Designing a helical minibinder against a PilZ domain

The site on this PilZ domain-containing protein from Oryzomicrobium posed a mixed chemical problem. Its strands and loops placed nonpolar groups, including P15, L32, W34 and L44, among the charges of R13, R30, E46, D89 and R92, so a binder had to cover greasy surface while accommodating both signs of charge. All structures and changes in binding described here were computed by a model, and none was measured.

Target sequence: MIEHRMHRRFPVRWPVAIVFDHAAERSTYRGLTWDLSLGGAAILSERNLFVPGTVTLLISVPPLYPDHRQPLIEVRAKMAYTVLSNTHDCFRLGIRFEQFKDNGEQRLLDCLQARYEIIA

Starting binder, 70 residues: QFGLEVRLDARAIALDLAHQFGVSPEEALEVFGEVYPRVARENPNSLEKFLLKLFLSIEKRFAEIVRERQ

The starting design met the target through helices 1 and 3. Each variant was made from the best design so far and compared with it. All changes were in the binder, and target residues are identified as such.

1. E48L+K49Y altered two neighbors on helix 3. E48 had packed on target W34 and L44, hydrogen-bonded to S85 and paired with R92, while K49 had paired with target D89 and touched C90. The variant was predicted to bind far more weakly. No reliable complex emerged, plausibly because two adjacent salt bridges were removed together.

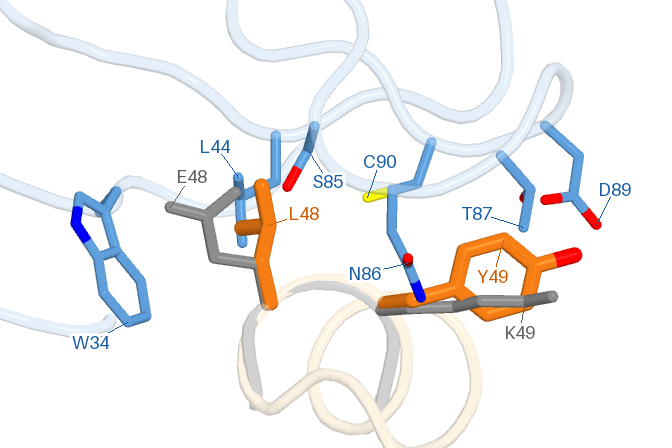
E48L+K49Y overlaid on the earlier pose near target W34, L44 and D89, with old side chains gray, new ones orange and target residues blue. The close-ups each come from a single predicted structure, whose polar contacts are dashed; only those that persist from model to model count as bonds in the text.

2. Q20Y+S46W replaced a helix 1 hydrogen bond donor or acceptor for target S60 and a loop serine that grazed target S85 and N86. The pair was predicted to be severely damaging. The model could not place the binder confidently; either large ring may have crowded the interface.

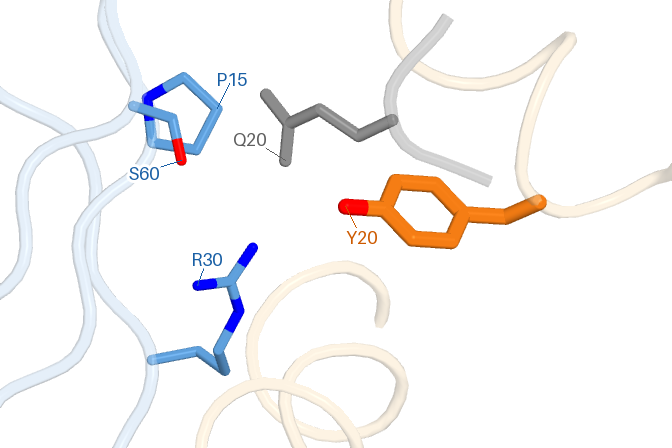
Q20Y overlaid on the earlier pose, with target P15, R30 and S60.

3. In I13Y+K49R+L56I, the original residues had rested on target R13, on D89 and C90, and on E46, respectively. These changes were predicted to weaken binding greatly. No dependable pose remained to explain why, although K49R preserved the charge, which suggested a problem of shape.

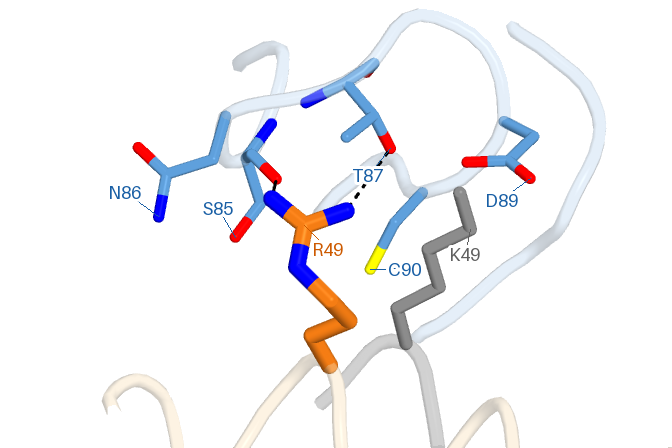
K49R beside target T87, D89 and C90.

4. L47K+L51F+L52I changed three leucines of helix 3. L47 had packed on target W34, L51 had brushed R13, L32 and W34, and L52 had covered L44, S45, E46 and C90. Much weaker binding was predicted, without a settled pose. Adding charge beside the tryptophan while reshaping the nearby packing may have been too disruptive.

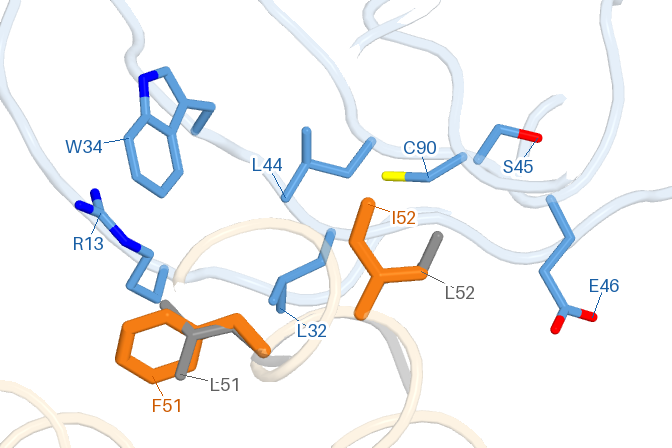
L51F+L52I overlaid on the earlier pose, with target L32, W34 and L44.

5. Q20I+F55Y+S57D altered the partner of target S60, the ring lying across target P15, R30, G31 and L32, and a serine without steady contact. The combination was predicted to be damaging. Y55 kept only P15 and L32, I20 grazed P15 and S60, and D57 made no lasting contact, though binder D16 reached target P62. The added hydroxyl may have fitted poorly against the strand.

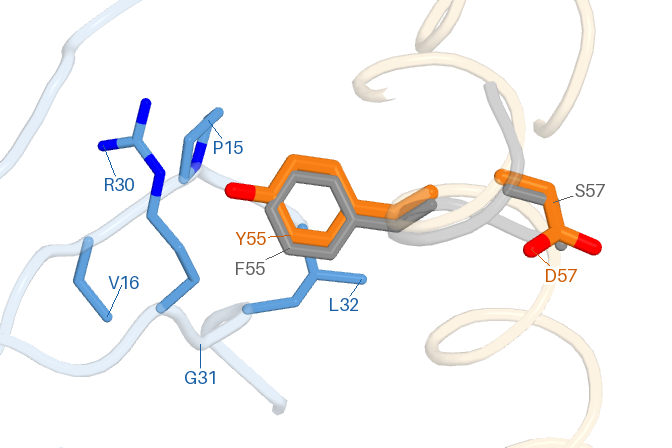
F55Y+S57D with target P15, R30, G31 and L32.

6. E48I+K53N removed the glutamate paired with target R92 and the lysine bridging target E46 and D89. This variant was predicted to bind much more weakly and had no convincing pose. Neither neutral replacement could form a salt bridge, a likely source of the loss.

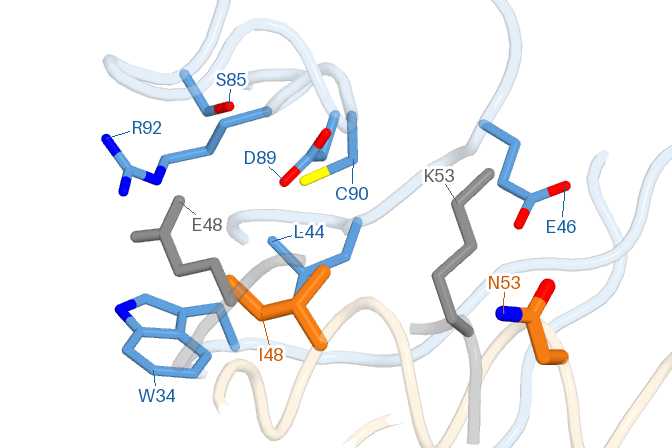
E48I+K53N among target W34, E46, D89 and R92.

7. S46V+K53Y+E59W changed the loop serine near target S85 and N86, the lysine at target E46 and D89, and the glutamate paired with target R30. The set was predicted to weaken binding. Y53 merely brushed E46, and V46 and W59 found no steady partners, although K49 added packing on target D89. Aromatic bulk apparently could not replace charge pairing here.

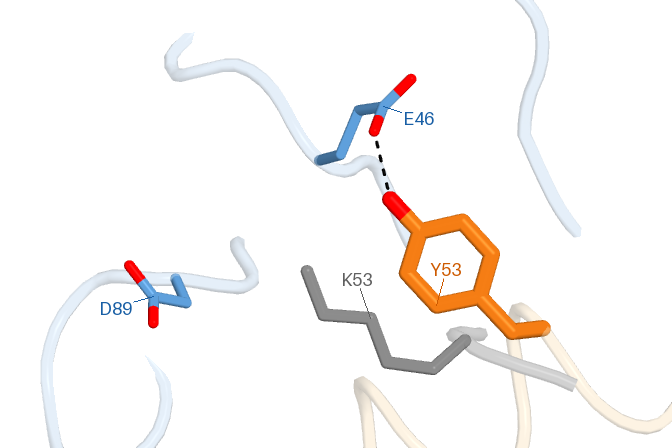
K53Y facing target E46 and D89.

8. D9E+K53R lengthened a helix 1 aspartate that lacked steady contact and exchanged the lysine at target E46 and D89 for arginine. The pair was predicted to be advantageous and became the best design so far. E9 formed a salt bridge with target R13, while R53 paired with E46; binder D16 and L51 also gained packing on target P62 and R13, respectively. Glutamate's extra methylene probably eased the reach to R13.

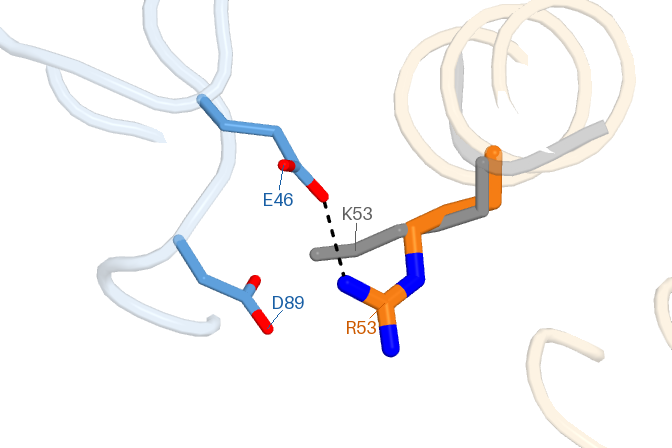
K53R facing target E46 and D89.

9. L51F+S57E enlarged the leucine resting on target R13 and charged a serine with no steady partner. The changes were predicted to be tolerated, and the best design so far was retained. F51 still packed on R13 and E57 stayed unengaged, so the larger side chains seemed to add nothing.

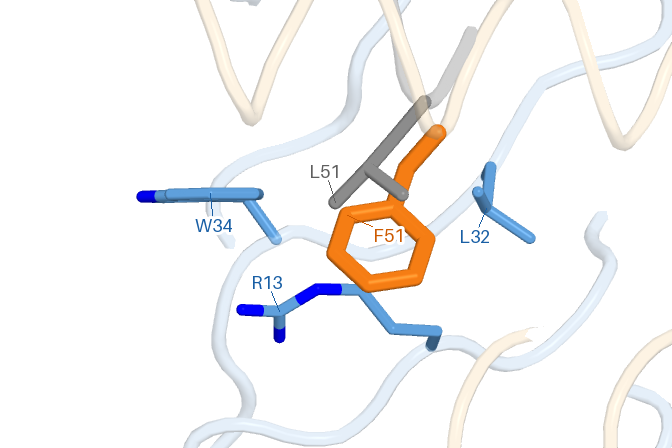
L51F near target R13, L32 and W34.

10. L17F+F55L added a ring to helix 1, where L17 now only grazed target P15, and removed the ring covering target P15, R30, G31 and L32. Weaker binding was predicted. F17 reached P15 and R30, and K49 packed on target D89, but L55 lost G31. A flat ring at 55 may have suited the strand better, with the new ring at 17 unable to compensate.

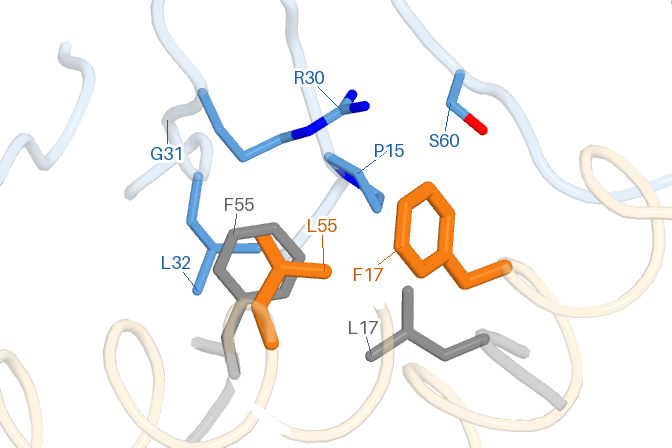
L17F+F55L around target P15, R30, G31 and L32.

11. E48R+L52E+F55W reversed the charge paired with target R92, charged the leucine on target L44, S45, E46 and C90, and enlarged the ring over target P15 and G31. The result was predicted to be highly damaging, with no trustworthy pose. Repulsion was a plausible cause, since R48 would have faced target R92 and E52 target E46.

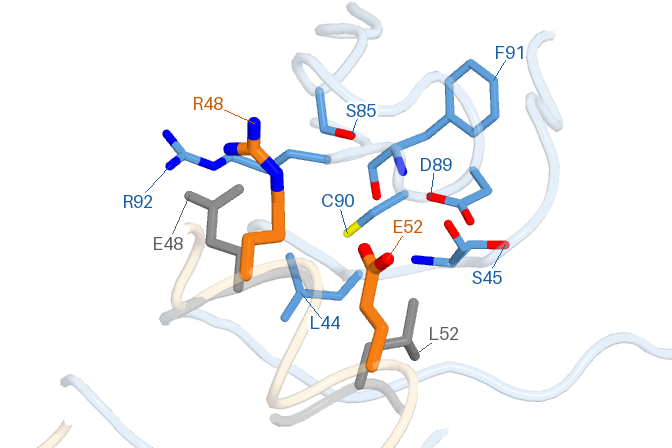
E48R+L52E overlaid on the earlier pose, with target L44, D89 and R92.

12. L47E+E48F+K49R replaced consecutive residues touching target W34, then W34, L44 and R92, then D89 and C90. The three changes were predicted to weaken binding sharply. No complex was modelled with confidence. Moving the carboxylate back one position probably lost the R92 pairing and put charge against the tryptophan.

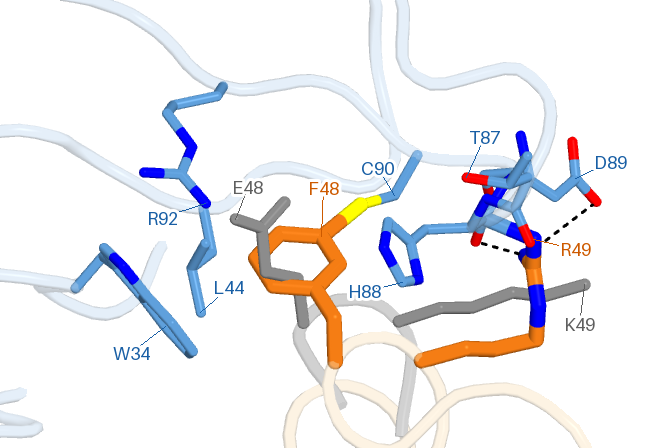
E48F+K49R near target W34, D89 and R92.

13. E9Y+D16L removed two helix 1 acids, one paired with target R13 and the other resting on target P62. The variant was predicted to bind far more weakly, and its placement was uncertain. The starting design had managed without the R13 salt bridge, so tyrosine's bulk or the loss of D16 probably contributed.

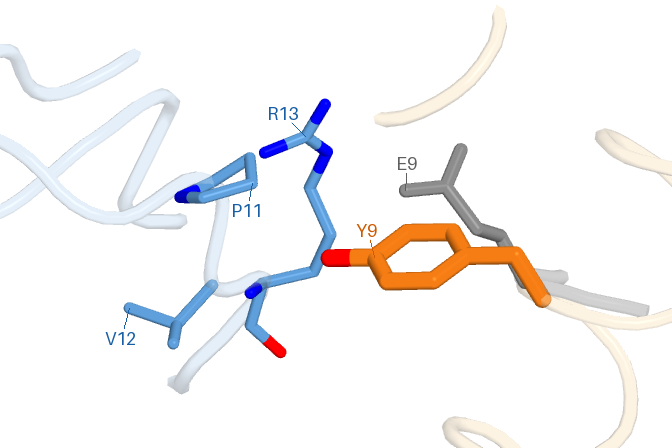
E9Y overlaid on the earlier pose, with target P11, V12 and R13.

14. H19L+Q20I+L47V changed a histidine on target P63 and P66, a glutamine now only brushing target P15 and S60, and the leucine on target W34. The variant was predicted to bind more tightly and became the best design so far. L19 kept both prolines, and I20 packed on P15, S60 and P62. V47 withdrew to a light touch on W34, onto which L51 shifted from target R13. Aliphatic groups plausibly suited the proline-rich surface, although Q20I had also appeared in the unsuccessful variant 5 and no change was isolated.

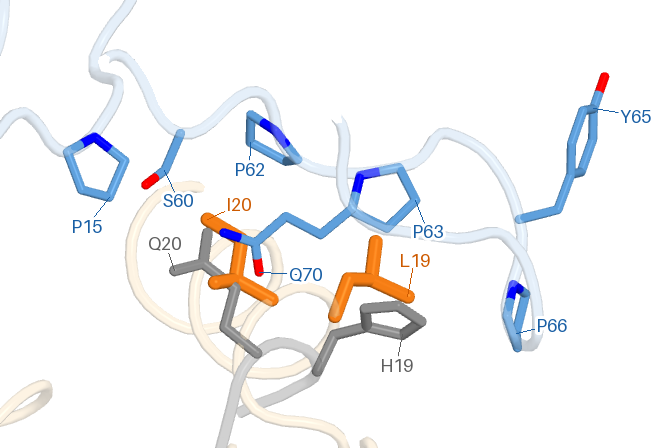
H19L+Q20I against target P15, S60, P62, P63 and P66.

15. E9D+I20V+E48P shortened the partner of target R13, trimmed the isoleucine on target P15, S60 and P62, and replaced the partner of target R92. A large loss of binding was predicted. D9 still paired with R13, but V20 only grazed target V61 and R69, and P48 touched W34 and L44 without a salt bridge. L51 lost target W34 and F55 lost G31, while D16 gained a pairing with target R115. The lost packing and the missing charge at 48 probably both mattered.

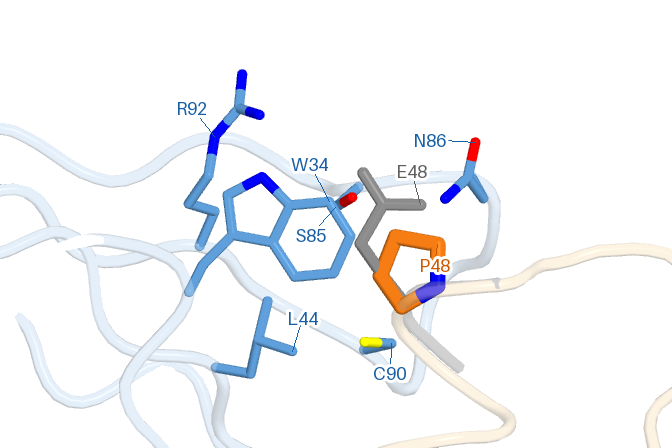
E48P near target W34, L44 and R92.

16. V23I+L51F enlarged a loop valine without steady contact and the leucine now packed on target W34. The pair was predicted to be strongly damaging and yielded no credible pose. L51F had been tolerated in variant 9, so either the new packing on W34 left less room or I23 disturbed the binder; the contacts could not distinguish these.

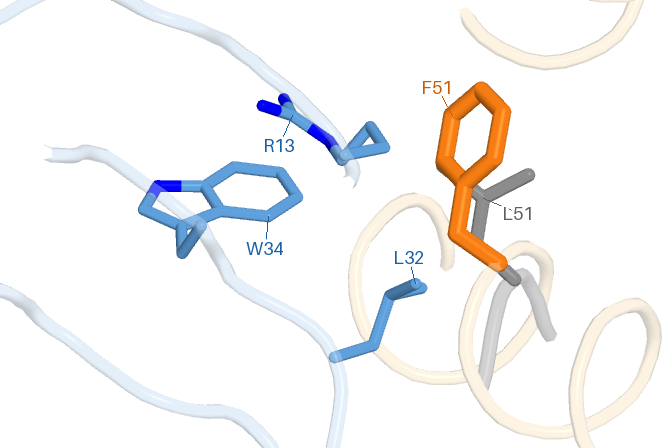
L51F with target R13, L32 and W34.

17. R7E+R53K reversed a charge with no steady partner and restored lysine where arginine was now paired with target D89. Both changes together were predicted to be tolerated, without displacing the best design so far. E7 remained unengaged, and K53 bridged target E46 and D89. Binder D16, E48 and L52 gained contacts with target R115, S85 and C90, respectively, to no evident benefit. Either cation apparently served at 53, hinting that D9E had supplied the earlier gain.

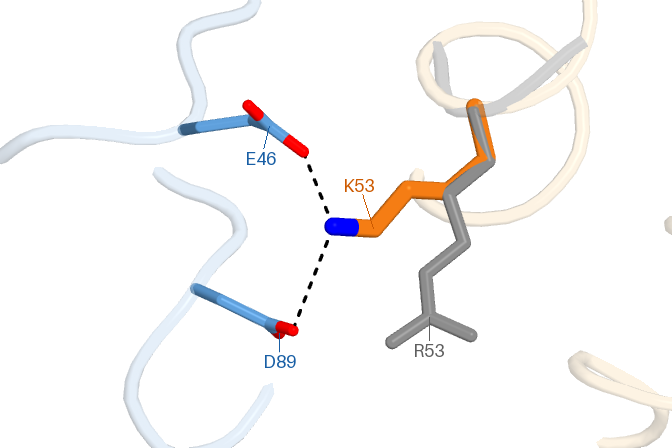
R53K beside target E46 and D89.

18. L52I+F55H altered the leucine on target L44, S45 and E46 and the ring on target P15, G31 and L32. The variant was predicted to bind more weakly. I52 kept its partners and added C90, whereas H55 lost G31. D16 gained target W14 and R115, but L19, K49 and L51 lost target P66, C90 and W34, respectively. The smaller, more polar histidine was a plausible cause, though branching at 52 may also have shifted the helix.

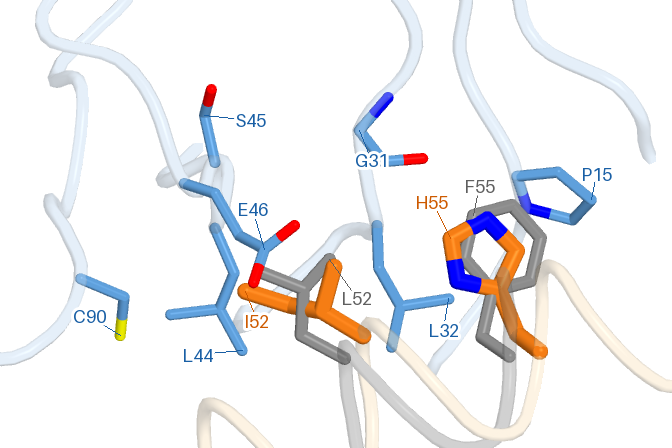
L52I+F55H across target P15, G31, L32, L44 and E46.

19. L19R+I20M changed the aliphatic pair on target P63 and P66 and on P15, S60 and P62. Binding was predicted to be essentially unchanged, and the variant was not carried forward. R19 packed on target P63 and Y65 and hydrogen-bonded to the P63 backbone, but approached the like charge of R115. M20 covered target P15, P62 and Q70; D16 paired with R115, and F55 lost G31. Gains and losses appeared to cancel.

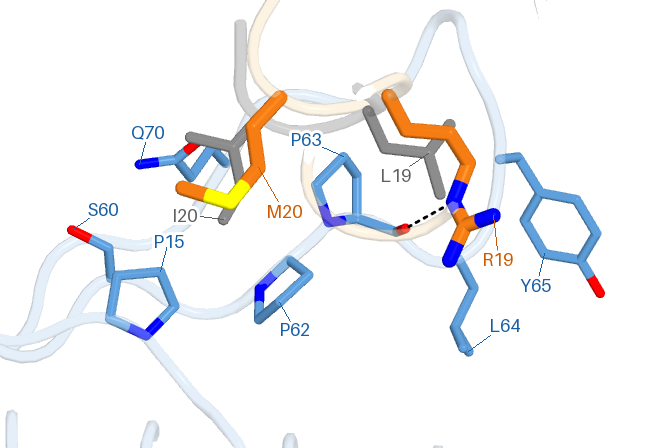
L19R+I20M along target P15, P62, P63, Y65 and Q70.

The best design overall was variant 14, carrying D9E+H19L+Q20I+L47V+K53R. It had a confidently modelled interface and was predicted to bind far more tightly than the starting design.

Final binder: QFGLEVRLEARAIALDLALIFGVSPEEALEVFGEVYPRVARENPNSVEKFLLRLFLSIEKRFAEIVRERQ

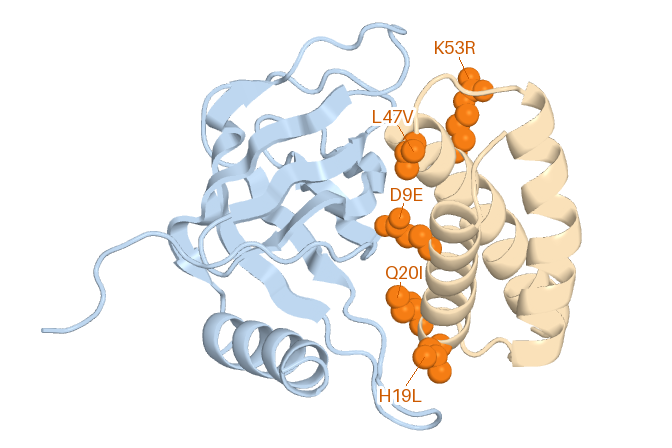
The final complex, with the target pale blue, the binder pale orange and side chains differing from the start as orange spheres.

The predictions favored a nonpolar center on helix 3, with F55 over target P15, G31 and L32, L52 on L44, S45 and E46, and L51 on W34. Complementary charges surrounded it: E48 for target R92, K49 for D89, lysine or arginine at 53 for E46 and D89, and E59 for R30. On helix 1, they favored glutamate at 9 for target R13, retention of D16 beside P62, and leucine and isoleucine at 19 and 20 against the target's prolines, with arginine and methionine a comparable pair.

The predictions argued against replacing E48, K49, L52 or F55, neutralizing position 53, or putting charge at 47, since every variant that did so was computed to bind more weakly. Added aromatic rings never accompanied a predicted gain. Because all changes were tried in combination, these preferences remained inferences, but together they favored preserving the charge pairs and refining the fit with modest changes in side-chain length and polarity.